A lone tyrosine stood out at this site on a pectinesterase inhibitor domain-containing protein from Lactuca virosa. It sat on a helical face rich in acidic side chains, where a minibinder was docked. Every structure and every effect on binding described here was computed, and none has been tested by experiment.

The target sequence: MTSLSFTKIFFFFLITLLSSISNVYSSPPYEFVNQVCSKQDNPNLCLEVLKSDSRSEFAQNITIVTQIAVDFAVKNATKTRDYFRGVTAGPPGVMKSLSDCMDAYNNTITSLKICMSEDDCSLTSYDIHSAGDEVKRCQDIVDSNGAHGSFITSINTIIENVCWLCESLASLMCKD

The starting binder: LKEFFKELDEEEKEEVLEFLEEILEEVRSQKKAAYEEAFGGGDGAEEAKEYIKELNRKELLLREMIEMVKQ

Predicted starting complex, target first:
């Protein structure tokens, strides 16, 4: 009248044990990313960039973290170039700058797309540096056309800072 | 260009891959030398920076072609 099946009791115990084991084997989310970002010149930008991607939650090595940052840079540089292509009216200095800035951003995108495929991490770092220099070249053109402080300047500041983050993370990949 | 690579048999694909990877390695060697000149601050630094942009475009194209052959 009062006996519970061993199968039911064993099943409940097994569920409880599996839940406990799952909790024990879980690492805290973002543990490695938080550690890496605490050492960056701009920790808040690092966290914003990396946490935009779900791969960051349980990332445990610097290579995947750098790849996430580079992917973010490619995505946002591409959106920026495409935005510039769509601008059809604005201040004369902005309008004069758009074609050369699109060219610069094409070079930025190209360098970022290949940097993680290099088998030499010095080349990885150089490719990222070259990408950042092209964003600086766009800003120099904007300044020479009298459009300093335009919406292009605001975007360039963000992308330069993201490129610097990528370069800093790539330097951590280089153990030599 | 994809249609051309699809017509290759497996042996032809291996030969094309070997060729493309040889060119890619040459481009990367030239790129390393060009970066060292660009960051050395000499009179040729700006020309080296322009050459690096050309080499980076070539590298991207070569990597895309290699991926097309592998699919």
């Amino acid at each position: 009248m009062t006996s519970l099946s061993f199968t039911k009791i064993f099943f409940f115990f097994l569920i409880t044990l599996l839940s406990s084991i799952s909790n024990v084997y879980s690492s805290p989310p973002y543990e490695f990313v938080n550690q890496v970002c605490s050492k960056q010149d701009n920790p808040n930008l690092c966290l914003e960039v990396l946490k935009s991607d779900s791969r960051s939650e349980f990332a445990q090595n610097i290579t995947i973290v750098t790849q996430i940052a580079v992917d973010f840079a490619v995505k946002n540089a591409t959106k920026t170039r495409d935005y510039f292509r769509g601008v059809t009216a604005g201040p004369p200095g902005v309008m004069k700058s758009l074609s050369d800035c699109m060219d610069a951003y094409n070079n930025t995108i190209t360098s970022l797309k290949i940097c993680m495929s290099e088998d030499d991490c010095s080349l990885t770092s150089y490719d990222i540096h070259s990408a950042g220099d092209e964003v600086k070249r766009c800003q120099d053109i904007v300044d020479s056309n009298g459009a300093h402080g335009s919406f292009i300047t605001s975007i360039n500041t963000i992308i330069e800072n993201v490129c610097w983050l990528c370069e800093s993370l790539a330097s951590l990949m280089c153990k030599d | 260009l994809k249609e051309f690579f699809k017509e290759l048999d497996e042996e032809e694909k291996e030969e094309v891959l070997e060729f493309l990877e040889e060119i890619l390695e040459e481009v990367r060697s030239q790129k390393k030398a060009a970066y060292e000149e660009a960051f050395g601050g000499g009179d040729g630094a700006e020309e080296a920076k322009e050459y690096i942009k050309e080499l980076n475009r070539k590298e991207l194209l070569l990597r895309e072609m290699i991926e097309m052959v592998k699919q």

Residues numbered above 100 here belong to the target, and all others to the binder. The binder's second helix lay along L123, that tyrosine, Y126, and its neighbor D127, and reached an acidic loop formed by E118, D119 and D120. Its third helix covered the stretch from N107 to S117. Each variant was compared with the working design, the best one up to that point.

K53S, in the third helix, was predicted to be harmless. The lysine had rested against N107 and E134, forming a salt bridge with E134 while sitting near the positive R137. Serine hardly reached the target. Losing an attraction and a repulsion together may have evened out, and the lysine stayed.

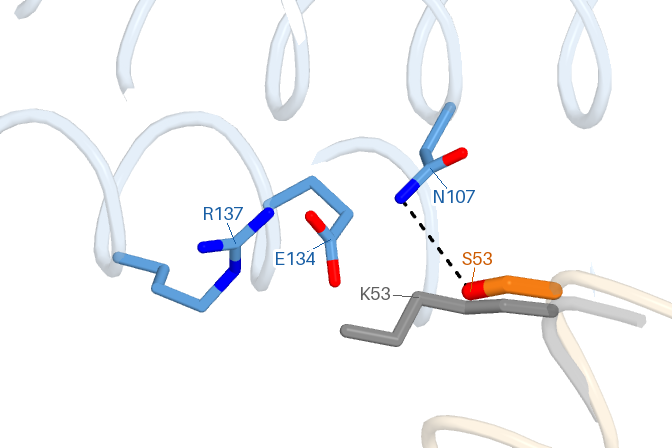
K53S beside the target's N107, E134 and R137, with the old side chain in gray, the new one in orange and target residues in blue. The close-ups each come from a single predicted structure, whose polar contacts are dashed; the description keeps to bonds found in a majority of the models.

With Y35M, in the second helix, the modelled interaction became far weaker. Tyrosine had lain against L123 and Y126 and hydrogen-bonded to the side chain and backbone of D127. Methionine kept that packing and added S122, but made no such bonds, and the binder's F39 lost touch with H129. Hydrophobic contact alone apparently could not replace the tyrosine.

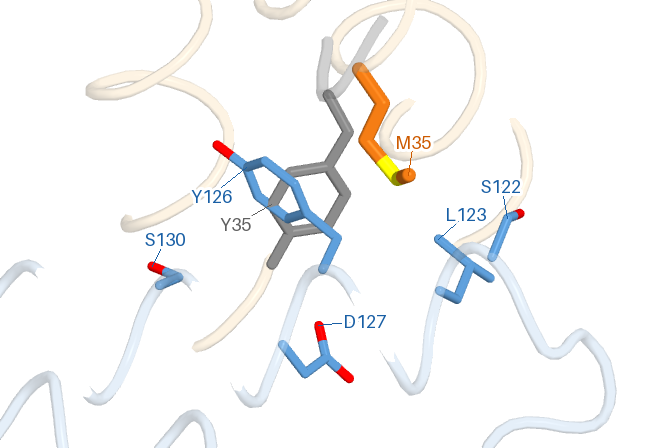
Y35M with the target's S122, L123, Y126, D127 and S130.

E59D left the predicted binding about where it was. Like glutamate, the shorter aspartate leaned on I114 from the third helix and kept a negative charge near E118. Nearby, R28 gained hydrogen bonds to S117 while R63 lost its salt bridge to E118, perhaps an even trade. The substitution was not kept.

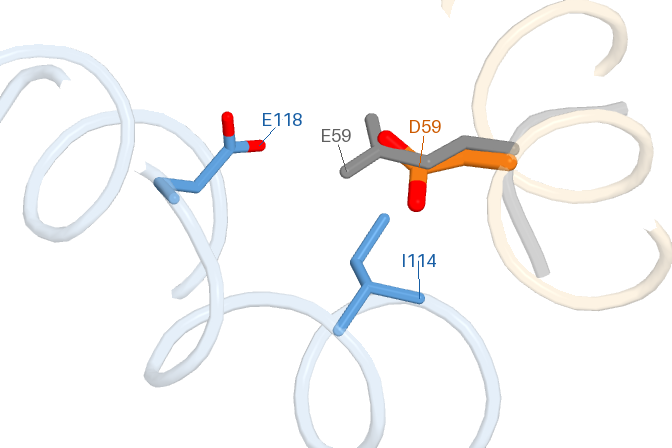
E59D near the target's I114 and E118.

K31R, in the second helix, was predicted to be very harmful. Arginine retained the lysine's salt bridges to E118 and D127, so its own contacts did not explain the drop. However, R28 and R63 lost their salt bridges to E118, suggesting that the bulkier guanidinium group disturbed the arrangement around that glutamate.

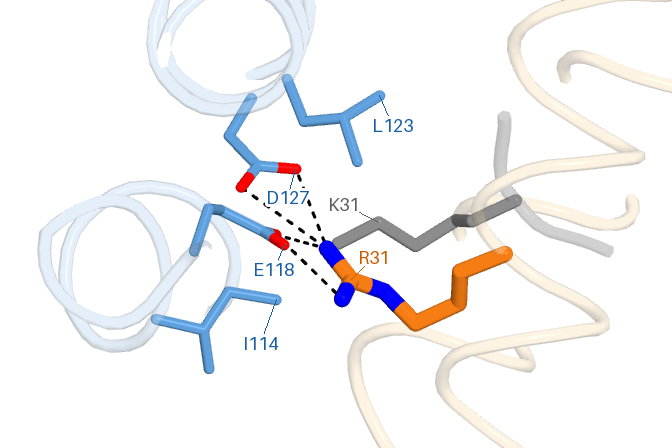
K31R among the target's I114, E118, L123 and D127.

The charge reversal E59K made the modelled interaction weaker. Locally it looked attractive: lysine stayed against I114, hydrogen-bonded to S117 and turned the repulsion with E118 into a salt bridge. Elsewhere, though, R28 let go of E118, K32 of D120, and Y35 lost a hydrogen bond to D127. Another cation may have crowded a region already well supplied with them.

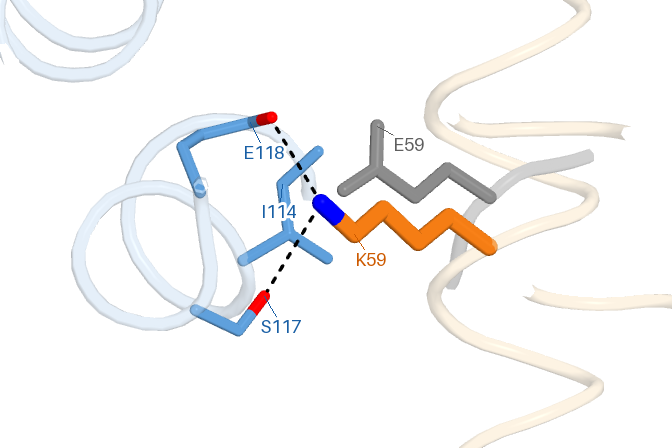
E59K facing the target's I114, S117 and E118.

Y35H was predicted to do severe harm. Histidine still met L123 and Y126 but, like methionine, lacked the tyrosine's hydrogen bonds to D127. The salt bridges from R28 to E118, K31 to D127 and K32 to D120 also went. A smaller ring probably could not both cover this patch and reach the aspartate.

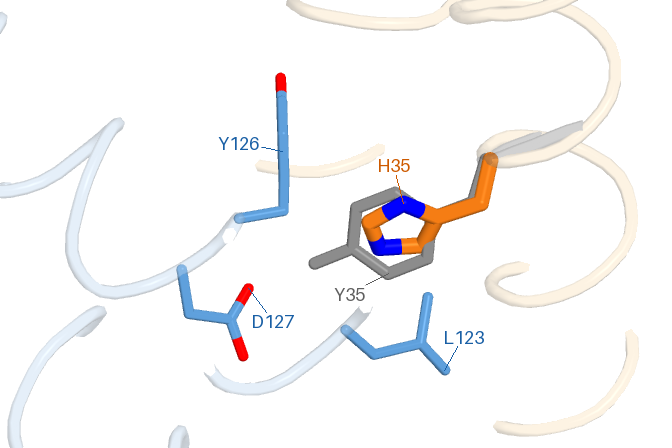
Y35H with the target's L123, Y126 and D127, the old binder superimposed on the new pose.

N56R, in the third helix, came out as harmless in the prediction. Asparagine had hydrogen-bonded to S111 and touched I114. Arginine did the same, and added a hydrogen bond to S130 and a salt bridge to D127. Meanwhile K31 lost D127, and R28 and K32 lost salt bridges to the acidic loop. The gains seemed to offset the losses, and asparagine remained.

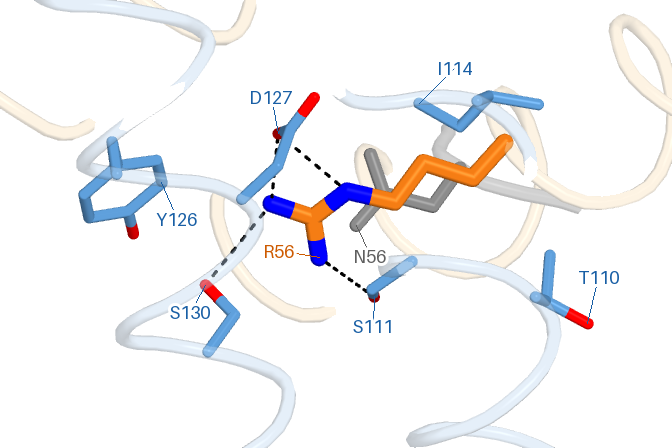
N56R surrounded by the target's T110, S111, I114, Y126, D127 and S130.

D9S made no real difference to the modelled interaction. Neither residue at this binder loop position made lasting contact with the target, and the starting sequence was still the working design.

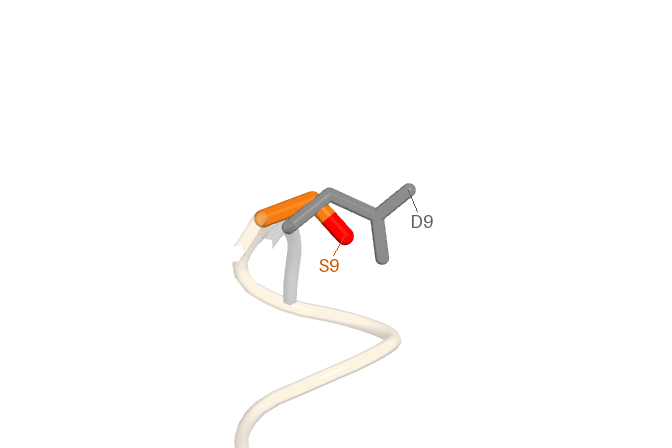
D9S, with no target residue close enough to be drawn.

R28Q, in the second helix, was predicted to be helpful. Arginine had formed salt bridges with E118 and D119. Glutamine gave these up, hydrogen-bonded to E118 instead and settled against L123. A neutral polar side chain may have fitted better between loop and leucine, while easing the crowding of positive charge near K31 and K32. This variant became the working design.

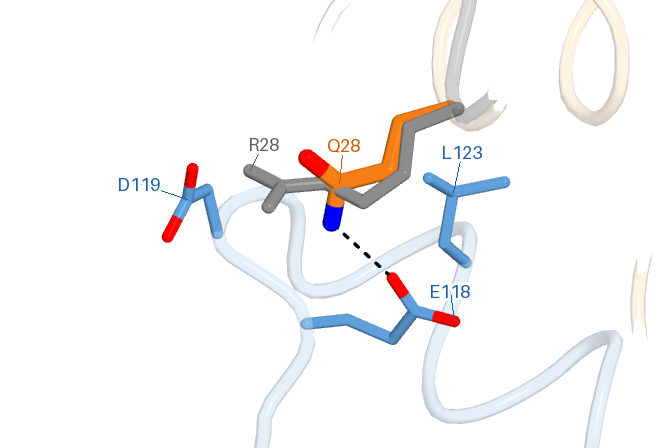
R28Q beside the target's E118, D119 and L123.

When Q28F was made in that design, the modelled interaction weakened. Phenylalanine lay against D120 and L123 but could not hydrogen-bond to E118, and Y35 lost its contact with S130. A nonpolar ring was probably a poorer neighbor for the acidic loop than an amide, so glutamine stayed.

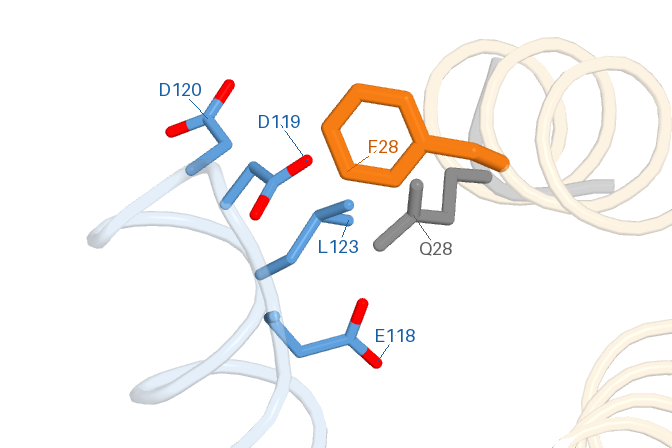
Q28F with the target's E118, D119, D120 and L123.

I52H, in the third helix, was predicted to be harmful. Isoleucine had only grazed S130, whereas histidine pressed against Y126 and D127 and hydrogen-bonded to the aspartate. At the same time, Y35 lost its own bond to D127, and both it and Q28 came away from L123. The histidine appeared to compete with the binder's tyrosine for the same spot.

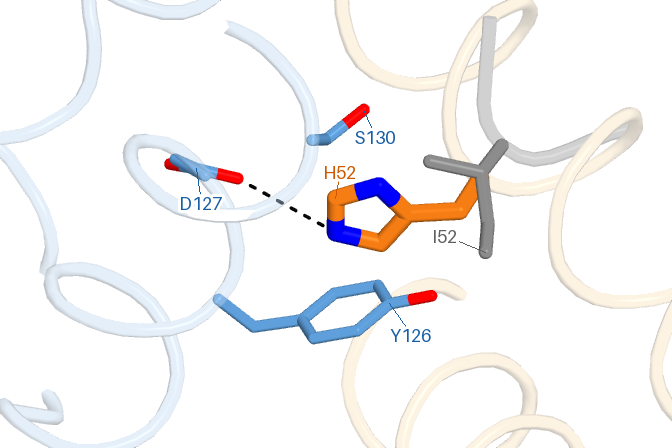
I52H near the target's Y126, D127 and S130.

For K32E, in the second helix, the prediction was far worse. The lysine had formed a salt bridge with D120. With glutamate, the binder could not be placed reliably, so no new contacts could be read. Repulsion from the acidic loop was a plausible cause.

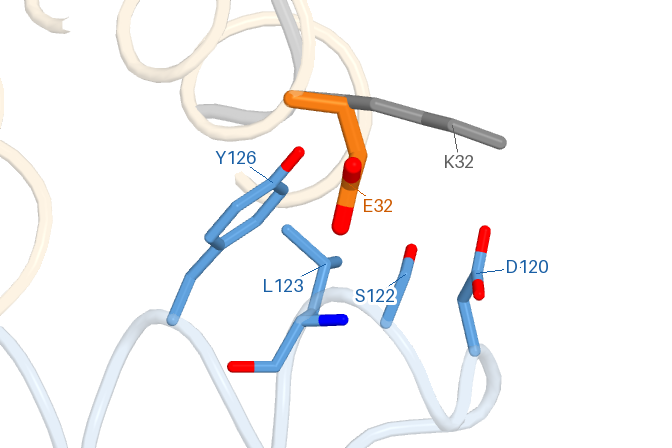
K32E with the target's D120, S122, L123 and Y126, the variant overlaid on the earlier design's pose.

With K53R, the modelled interaction grew stronger. Arginine kept the lysine's contact with N107 and its salt bridge to E134, and also lay against R137 despite their like charges, as flat guanidinium groups can. F39 gained contact with S130 and D133, and K31 with L123. Since serine had cost little here, the benefit probably came from the added packing more than from the salt bridge. K53R joined R28Q in the working design.

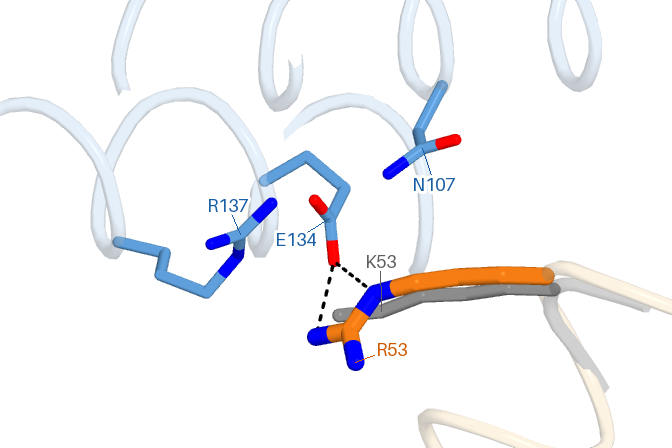
K53R against the target's N107, E134 and R137.

K31Q was predicted to be severely harmful. Lysine had bridged E118 and D127 while resting on L123, and the glutamine variant had no trustworthy docked arrangement. Taken with the arginine result, this suggested that the position needed both a positive charge and lysine's slender shape.

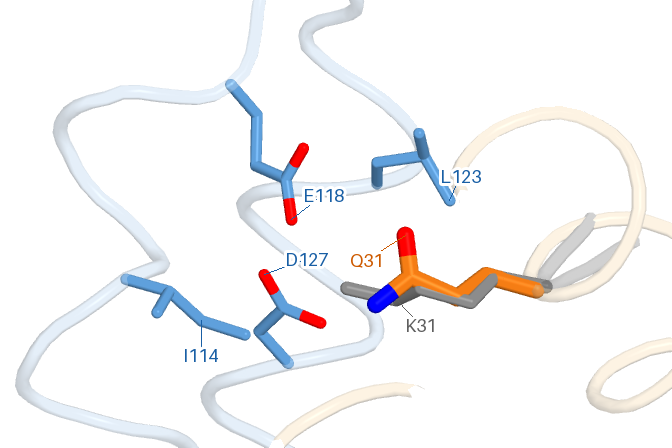
K31Q with the target's I114, E118, L123 and D127, the variant overlaid on the earlier design's pose.

L20F proved harmless in the model. Although in the second helix, neither leucine nor phenylalanine engaged the target steadily, and the substitution was not carried forward.

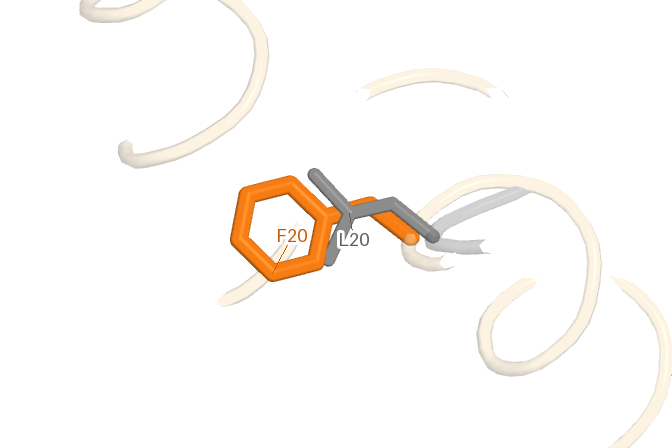
L20F, with no target residue near enough to show.

The best design overall was therefore R28Q+K53R, with a confidently modelled interface and predicted binding far better than at the start.

Its sequence: LKEFFKELDEEEKEEVLEFLEEILEEVQSQKKAAYEEAFGGGDGAEEAKEYIRELNRKELLLREMIEMVKQ

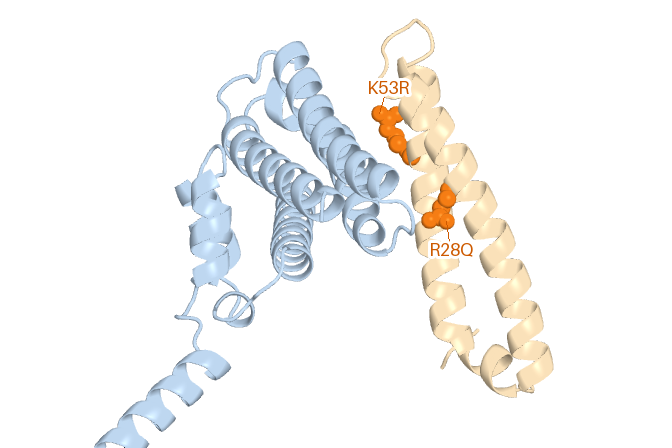
The final complex, with the target in pale blue, the binder in pale orange and the side chains changed from the start as orange spheres.

For this target, the predictions favored a core on the binder's second helix: tyrosine at 35 to cover L123 and Y126 and hydrogen-bond to D127, lysine at 31 between E118 and D127, and lysine at 32 facing D120. They preferred neutral, polar glutamine at 28 and arginine at 53, lying across E134 and R137. F39, K49, R57, L60 and R63 also contacted the target in the final model, but were never varied.

The predictions argued against replacing Y35 or K31, even with similar residues, and against an acid at 32, phenylalanine in place of Q28, histidine at 52 or lysine at 59. Acidic as the site was, extra positive charge was no dependable gain, and new contacts to E118 or D127 tended to come at the expense of existing ones.